Side-chain changes in a minibinder against a Bacteroidales virulence protein

The site on this Bacteroidales virulence protein posed a problem of mixed chemistry. Its helices and adjoining loops placed aliphatic and aromatic side chains among polar and charged ones, so a binder had to cover nonpolar surface without stranding groups that need water or a hydrogen-bond partner. All structures and binding effects described here were predicted by computation, and none was measured.

Target sequence: MKLQIMLFNKNIIMEKGKLQIRIDSANNHIVECYLKNGSIWMDRHELCELFGCYMRDIDRCIEDIFTKKLLHVEDTCKYHIVAGGRRVSYDITAVNLTVIITMAFRLETTESQTLRLWFVEQVAKMRSFDILFPDIGENFRFN

Starting binder sequence: NTIREALKALESILEPMASQSSSDMSDDELAFILEFLEALIAALRLLADDDDDGDEAAELLRKVRRVARRFRRYLRYRRR

Folding the sequences together gives this model.
Amino acid sequence: MKLQIMLFNKNIIMEKGKLQIRIDSANNHIVECYLKNGSIWMDRHELCELFGCYMRDIDRCIEDIFTKKLLHVEDTCKYHIVAGGRRVSYDITAVNLTVIITMAFRLETTESQTLRLWFVEQVAKMRSFDILFPDIGENFRFN
Amino acid sequence: NTIREALKALESILEPMASQSSSDMSDDELAFILEFLEALIAALRLLADDDDDGDEAAELLRKVRRVARRFRRYLRYRRR
């Protein structure tokens, strides 16, 4: 019932989705997830907050993923092409859910552990639930 | 250490999915889980080179790829 309410009415979250970890009054980590058009887009500052690590760690992780060709920037990121010298490179401005999940299984923070387990749990729930994924354009909030 | 715990939990969840029908899932659910499995494949390829987790990661990678192929095939079948 209330999964869609507060976050839908405000702009930036509605346009790119949201994934975050909150700590409740019992000191439990709660993952809050809101999809926009079936996905989430996060910039580097949001990734620092999500994963509980420094920008350097985020940047190194992203670089490793794409240098090792585990994913492709063109399929998974918002970016600008930077051509200021002998080589063309990407200025990545946001990453999608595929990159976020990949980072969760690469980083070693408490937040990454929470997210890994939460993602696994969502896969398990999808096998059991035919109603977890509503119509196109609706958003989820998981508890 | 905590990565191993997540891998073990994932193995127990993926085992039934590798052998089970997906007939109850919508196209959007299939698309989401395929995105998730693709991310897992990327992460497991990295872990497969790790001395401590390599063998477990490699075995799980084979399972994840099998599940992903099954869902892709099922999605194509539904679009016939």

The starting binder, an 80-residue helical miniprotein, had no reliably predicted position on the target. Each step applied changes to the template, meaning the best design up to that point, and was compared with it. All changes were in the binder.

In step 1, F32Y+A42K decreased predicted affinity. The changes added a hydroxyl and a long, positively charged side chain to the second helix. Neither variant nor template had a dependable binding geometry, so the comparison was uncertain and contacts could not explain it.

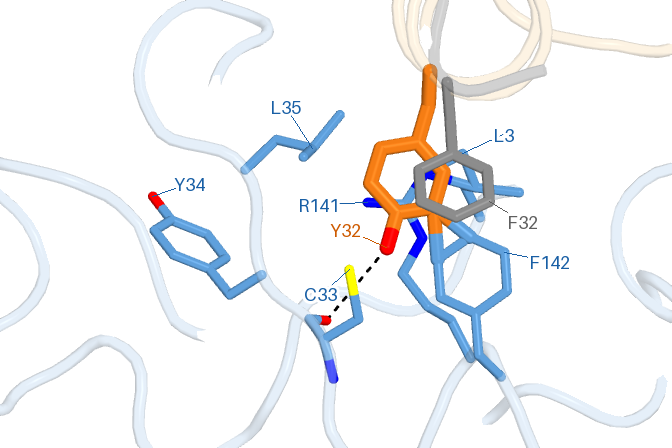
F32Y with the old binder laid onto the new pose, near target C33, Y34 and L35 (old side chain gray, new side chain orange, target residues blue). In every panel, a dashed line is a polar contact in that particular model; the text follows the consensus of the predictions, so the two can differ.

Step 2, E5L+L40A, was predicted to be neutral. It replaced an acid with a hydrophobic side chain in the first helix and shortened a leucine in the second. The binder's placement remained uncertain, so this said little about either position.

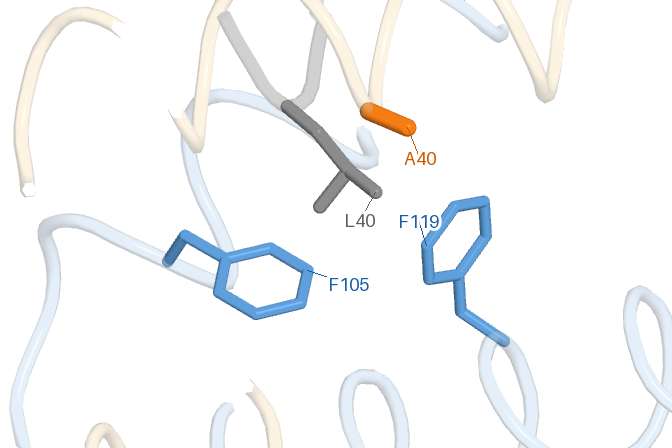
L40A, with target F105 and F119.

R45E, in step 3, left predicted affinity about the same. It reversed a charge on the second helix, but without a settled interface no charge preference could be inferred.

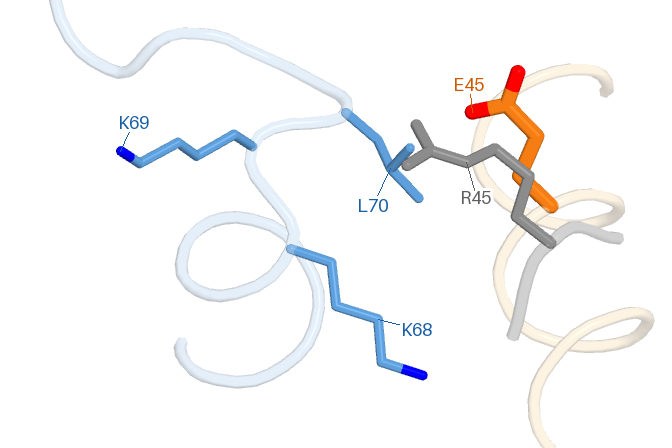
R45E, with target K68, K69 and L70.

Step 4 introduced A39L, and predicted affinity fell. The change enlarged a small side chain on the second helix into a branched hydrocarbon. The complex was poorly defined before and after, so the loss could not be traced to a contact.

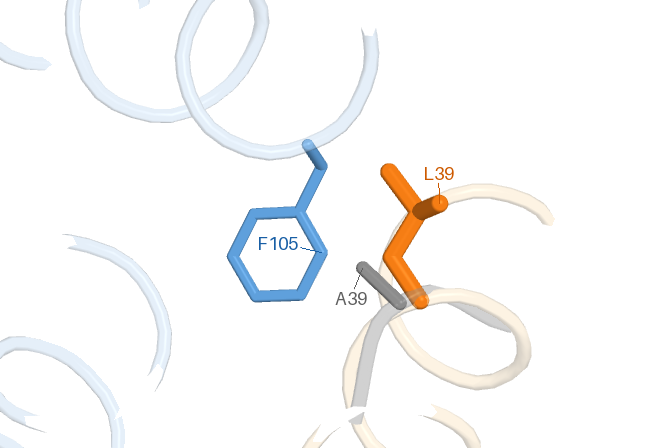
A39L with the old binder laid onto the new pose, near target F105.

In step 5, I3A had no clear effect on predicted affinity. Trimming this side chain near the start of the first helix left the binding mode unresolved.

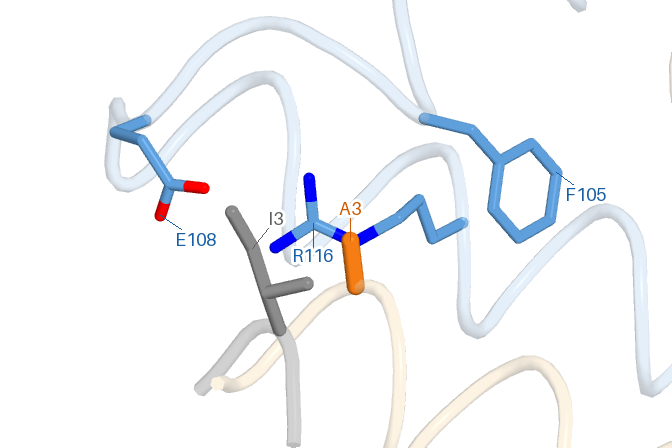
I3A, with target F105, E108 and R116.

Step 6, I33D+L47V, gave a predicted loss. Aspartate put a charge in place of a hydrocarbon, and both new residues generally favor helices less than those they replaced. A weakened second helix was a possible cause, though no trustworthy complex was available to support it.

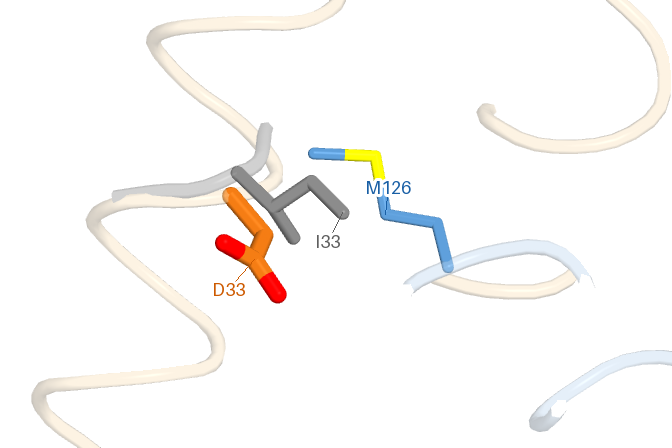
I33D with the old binder laid onto the new pose, near target M126.

With A39G in step 7, predicted affinity rose sharply. The binder now took up a well-defined position, with the backbone of G39 hydrogen-bonded to target T102. Glycine usually costs helix stability, but having no side chain lets a helix lie very close to another surface. Even alanine's methyl group had probably obstructed that approach, which would also explain why leucine had not helped. This variant became the template.

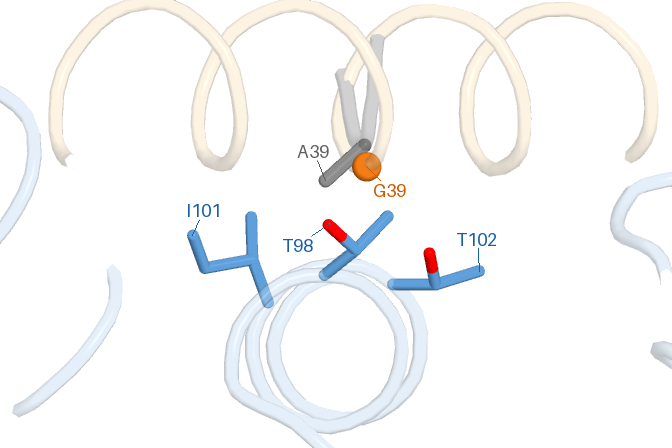
A39G, with target T98, I101 and T102.

Step 8, I33V, was predicted to be neutral. Isoleucine on the second helix had rested against target M126, whereas the shorter valine only grazed it. Close contact here apparently contributed little, and the template kept isoleucine.

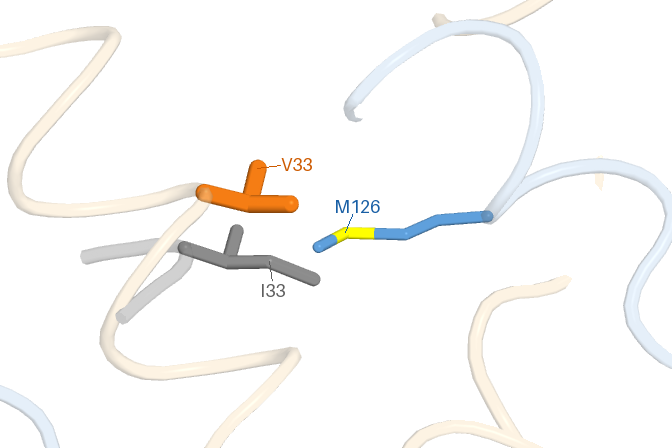
I33V, with target M126.

In step 9, R79Q left predicted affinity essentially unchanged. The binder shifted on the target, but neither residue at this position, near the end of the third helix, made a persistent contact with it. The charge seemed dispensable for predicted binding.

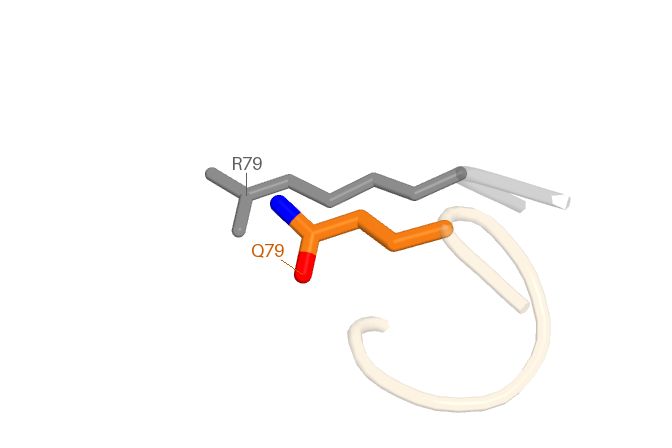
R79Q, with no target residue close enough to be drawn.

Step 10 combined M25I+G39Q and produced a large predicted loss. In the template, M25 in a binder loop had touched target M126, and G39 had bonded to target T102. The variant no longer had a defined placement. Restoring a side chain at position 39 was the likelier cause, given step 7, although M25I could also have contributed.

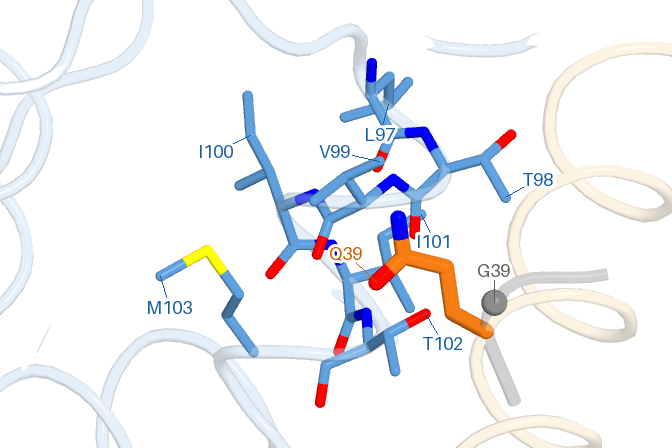
G39Q with the variant laid onto the earlier design's pose, near target T98, I101 and T102.

I3M+F36L, in step 11, was predicted to be deleterious. Binder M3 kept the contact with target R116 and also reached F105, while L36 met target I101, F119 and V123, as phenylalanine had. Elsewhere, binder L10 gained contact with target V120, and binder R45 formed hydrogen bonds to the backbone of target K69 and L70. However, binder A6, E29 and F32 lost contact with target R116, M126 and F119, respectively. Leucine may have filled the hydrophobic patch less well than an aromatic ring, but the effects of the changes could not be separated.

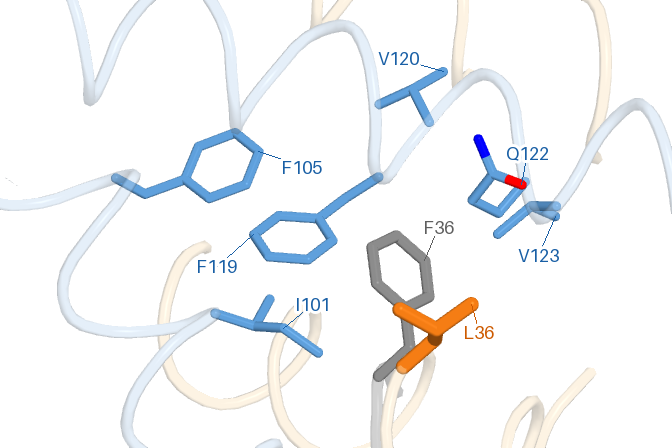
F36L, with target I101, F105, F119 and V123.

Step 12, L10I, made no appreciable difference to predicted affinity. Leucine on the first helix had only brushed target V120, while isoleucine sat against both V120 and F105. The added contact brought no predicted benefit, and leucine stayed.

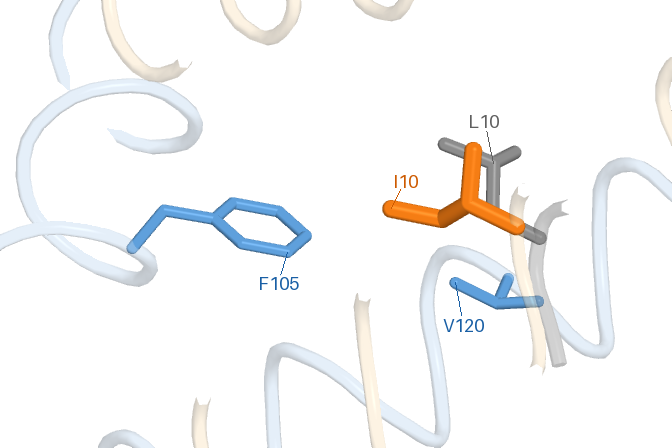
L10I, with target F105 and V120.

In step 13, Q20M+A31L increased predicted affinity. Q20, in a binder loop, had had no lasting partner, whereas methionine lay against target R127 and F129. Its flexible, nonpolar side chain plausibly suited the aromatic ring and the aliphatic part of arginine. On the second helix, L31 met target G38, as alanine had, and perhaps covered more of that loop. The binder also shifted, and its E35 exchanged hydrogen bonds with target T98 for bonding to target N96. Neither change could be credited alone, and both entered the template.

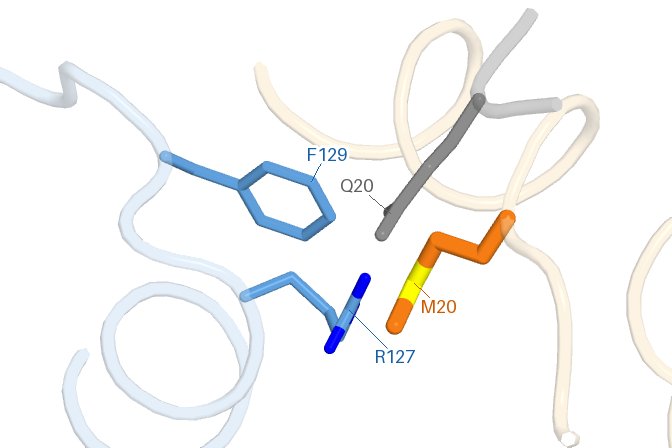
Q20M, with target R127 and F129.

Step 14 introduced F32Y+I33Y, and predicted affinity fell steeply. Binder F32 had nestled among target L35, L97, F119, Q122, V123 and M126. Tyrosine kept L35 and L97 and reached target I5, but lost the rest, while binder Y33 retained the contact with M126. As the binder moved, its A9 and L10 gained contact with target V120, and L10 with V123, but its L7, P16 and M17 parted from target F105, F129 and V123, respectively. A hydroxyl may have been poorly accommodated in the largely nonpolar pocket, though the bulk added at position 33 could equally have displaced the helix.

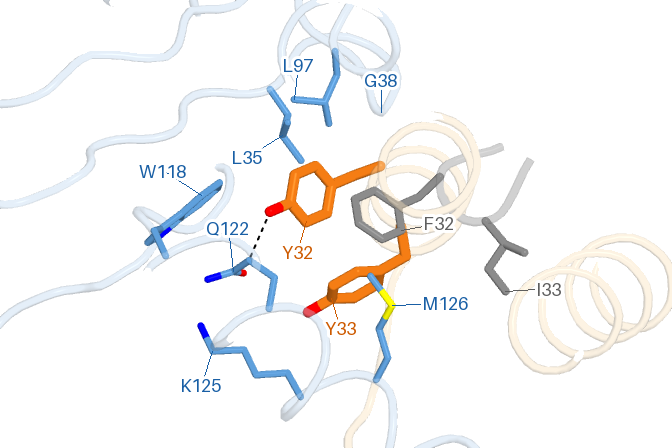
F32Y+I33Y, with target L35, L97, Q122 and M126.

E5Y+A43L, in step 15, caused a large predicted loss. Binder E5 had been only marginally in contact with target Q113, while binder A43 had sat against target F105. After the changes, the binder could no longer be placed reliably. A43 lay one helical turn from G39, on the same closely approaching face, so crowding by leucine was a reasonable explanation, though not one tested separately.

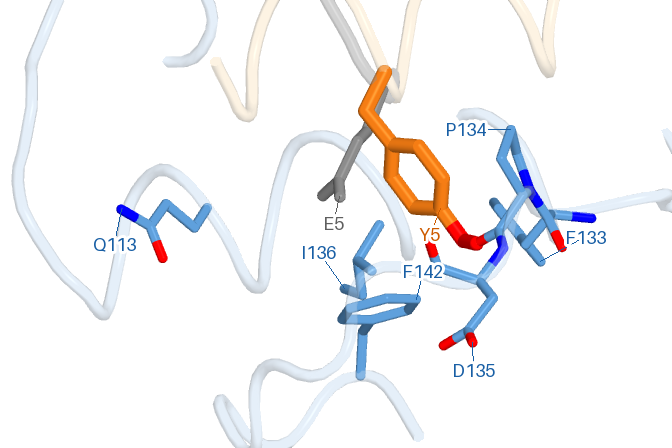
E5Y, with target Q113, F133 and P134.

Step 16, A9M+I33Y, was predicted to be strongly deleterious. On the first helix, A9 had just reached target V120, whereas methionine met both L117 and V120. Binder Y33 added target Q122 to its contact with M126. Meanwhile, binder F32, itself unchanged, lost target F119, V123 and M126. The same contacts had disappeared in step 14, which also included I33Y, suggesting that tyrosine pushed its neighbor out of position. It was never tested alone, however.

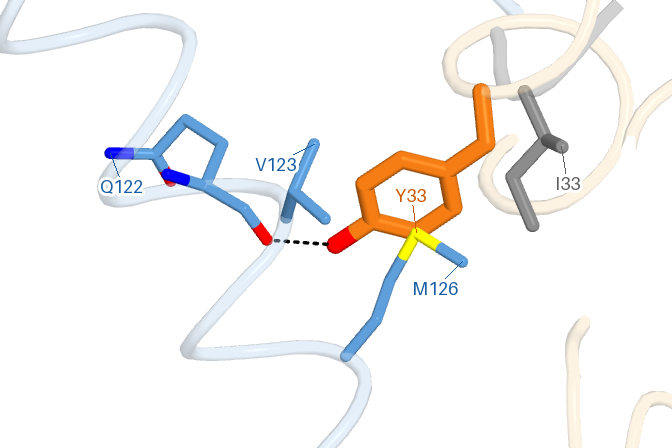
I33Y, with target Q122, V123 and M126.

With G39N in step 17, predicted affinity dropped sharply. The defined binding mode, with its backbone hydrogen bond to target T102, was lost. Although asparagine can form hydrogen bonds of its own, it did not substitute for glycine. This single change strengthened the inference that position 39 had no room for a side chain.

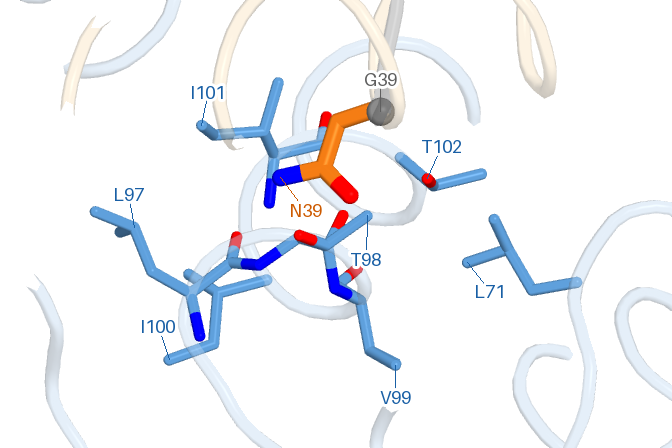
G39N with the variant laid onto the earlier design's pose, near target T98, I101 and T102.

Step 18, E35Q, gave a predicted gain. Glutamate on the second helix had hydrogen-bonded to target S39 and N96 and rested against S39 and L97. Glutamine kept the bond to S39, replaced that to N96 with one to the backbone of target G38, and lay against L97 and T98. An amide can donate as well as accept hydrogen bonds and costs less to bury than a carboxylate, which probably suited this partly nonpolar spot. Binder M20 also gained contact with target M126, while binder P16 lost target F129. The change was carried into the template.

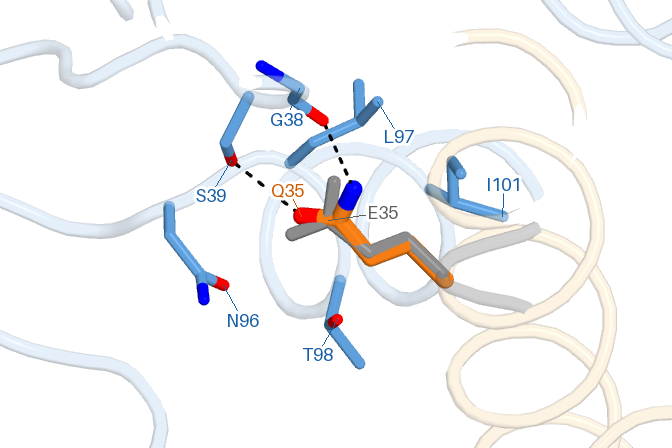
E35Q, with target G38, S39, N96, L97 and T98.

In step 19, E29Q was predicted to be neutral. Both residues, early in the second helix, lay against target M126, and binder P16 gained contact with target R127. The same acid-to-amide exchange thus brought no predicted benefit here, perhaps because this contact relied on the methylene groups common to both side chains. The template kept glutamate.

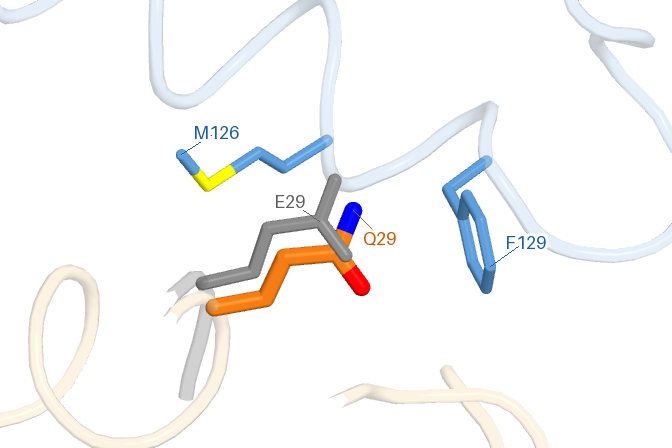
E29Q, with target M126 and F129.

The best design was that of step 18, carrying Q20M+A31L+E35Q+A39G. It had a confidently modelled interface and far higher predicted affinity than the starting binder.

Final binder sequence: NTIREALKALESILEPMASMSSSDMSDDELLFILQFLEGLIAALRLLADDDDDGDEAAELLRKVRRVARRFRRYLRYRRR

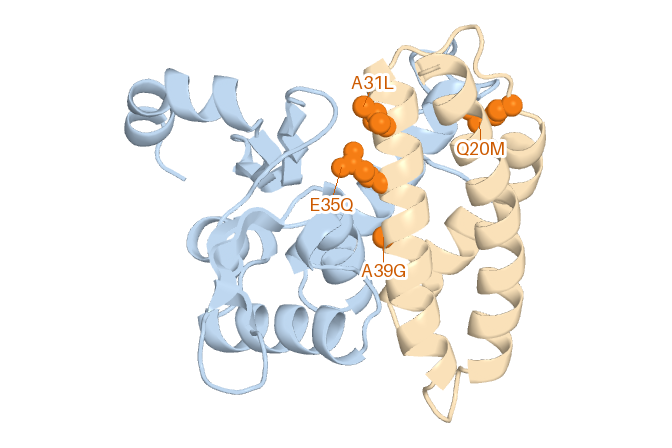
The whole final complex, with the target pale blue, the binder pale orange and the side chains that differ from the start as orange spheres.

For this target, the predictions favored a closely seated second helix. The clearest requirement was glycine at binder position 39, with its backbone bonded to target T102. Phenylalanines at binder positions 32 and 36 supplied the hydrophobic center, the first meeting target L35, L97, F119, Q122 and V123, and the second I101, F105, F119, V120 and V123. A neutral amide was preferred over an acid at position 35, facing target G38 and S39. Nonpolar residues at positions 20 and 31, near target M126 and G38, were favored as a pair. Binder A6, L7, L40 and A43 covered target F105, and binder A42, R45 and L46 met the loop around target L70, although their individual contributions were not established.

The predictions argued most firmly against a side chain at binder position 39. On the weaker evidence of paired changes, they also favored keeping position 43 small, keeping position 33 aliphatic, and avoiding tyrosine at 32 and leucine at 36. Extra contacts at the margins did not compensate when the central phenylalanine at position 32 lost its partners.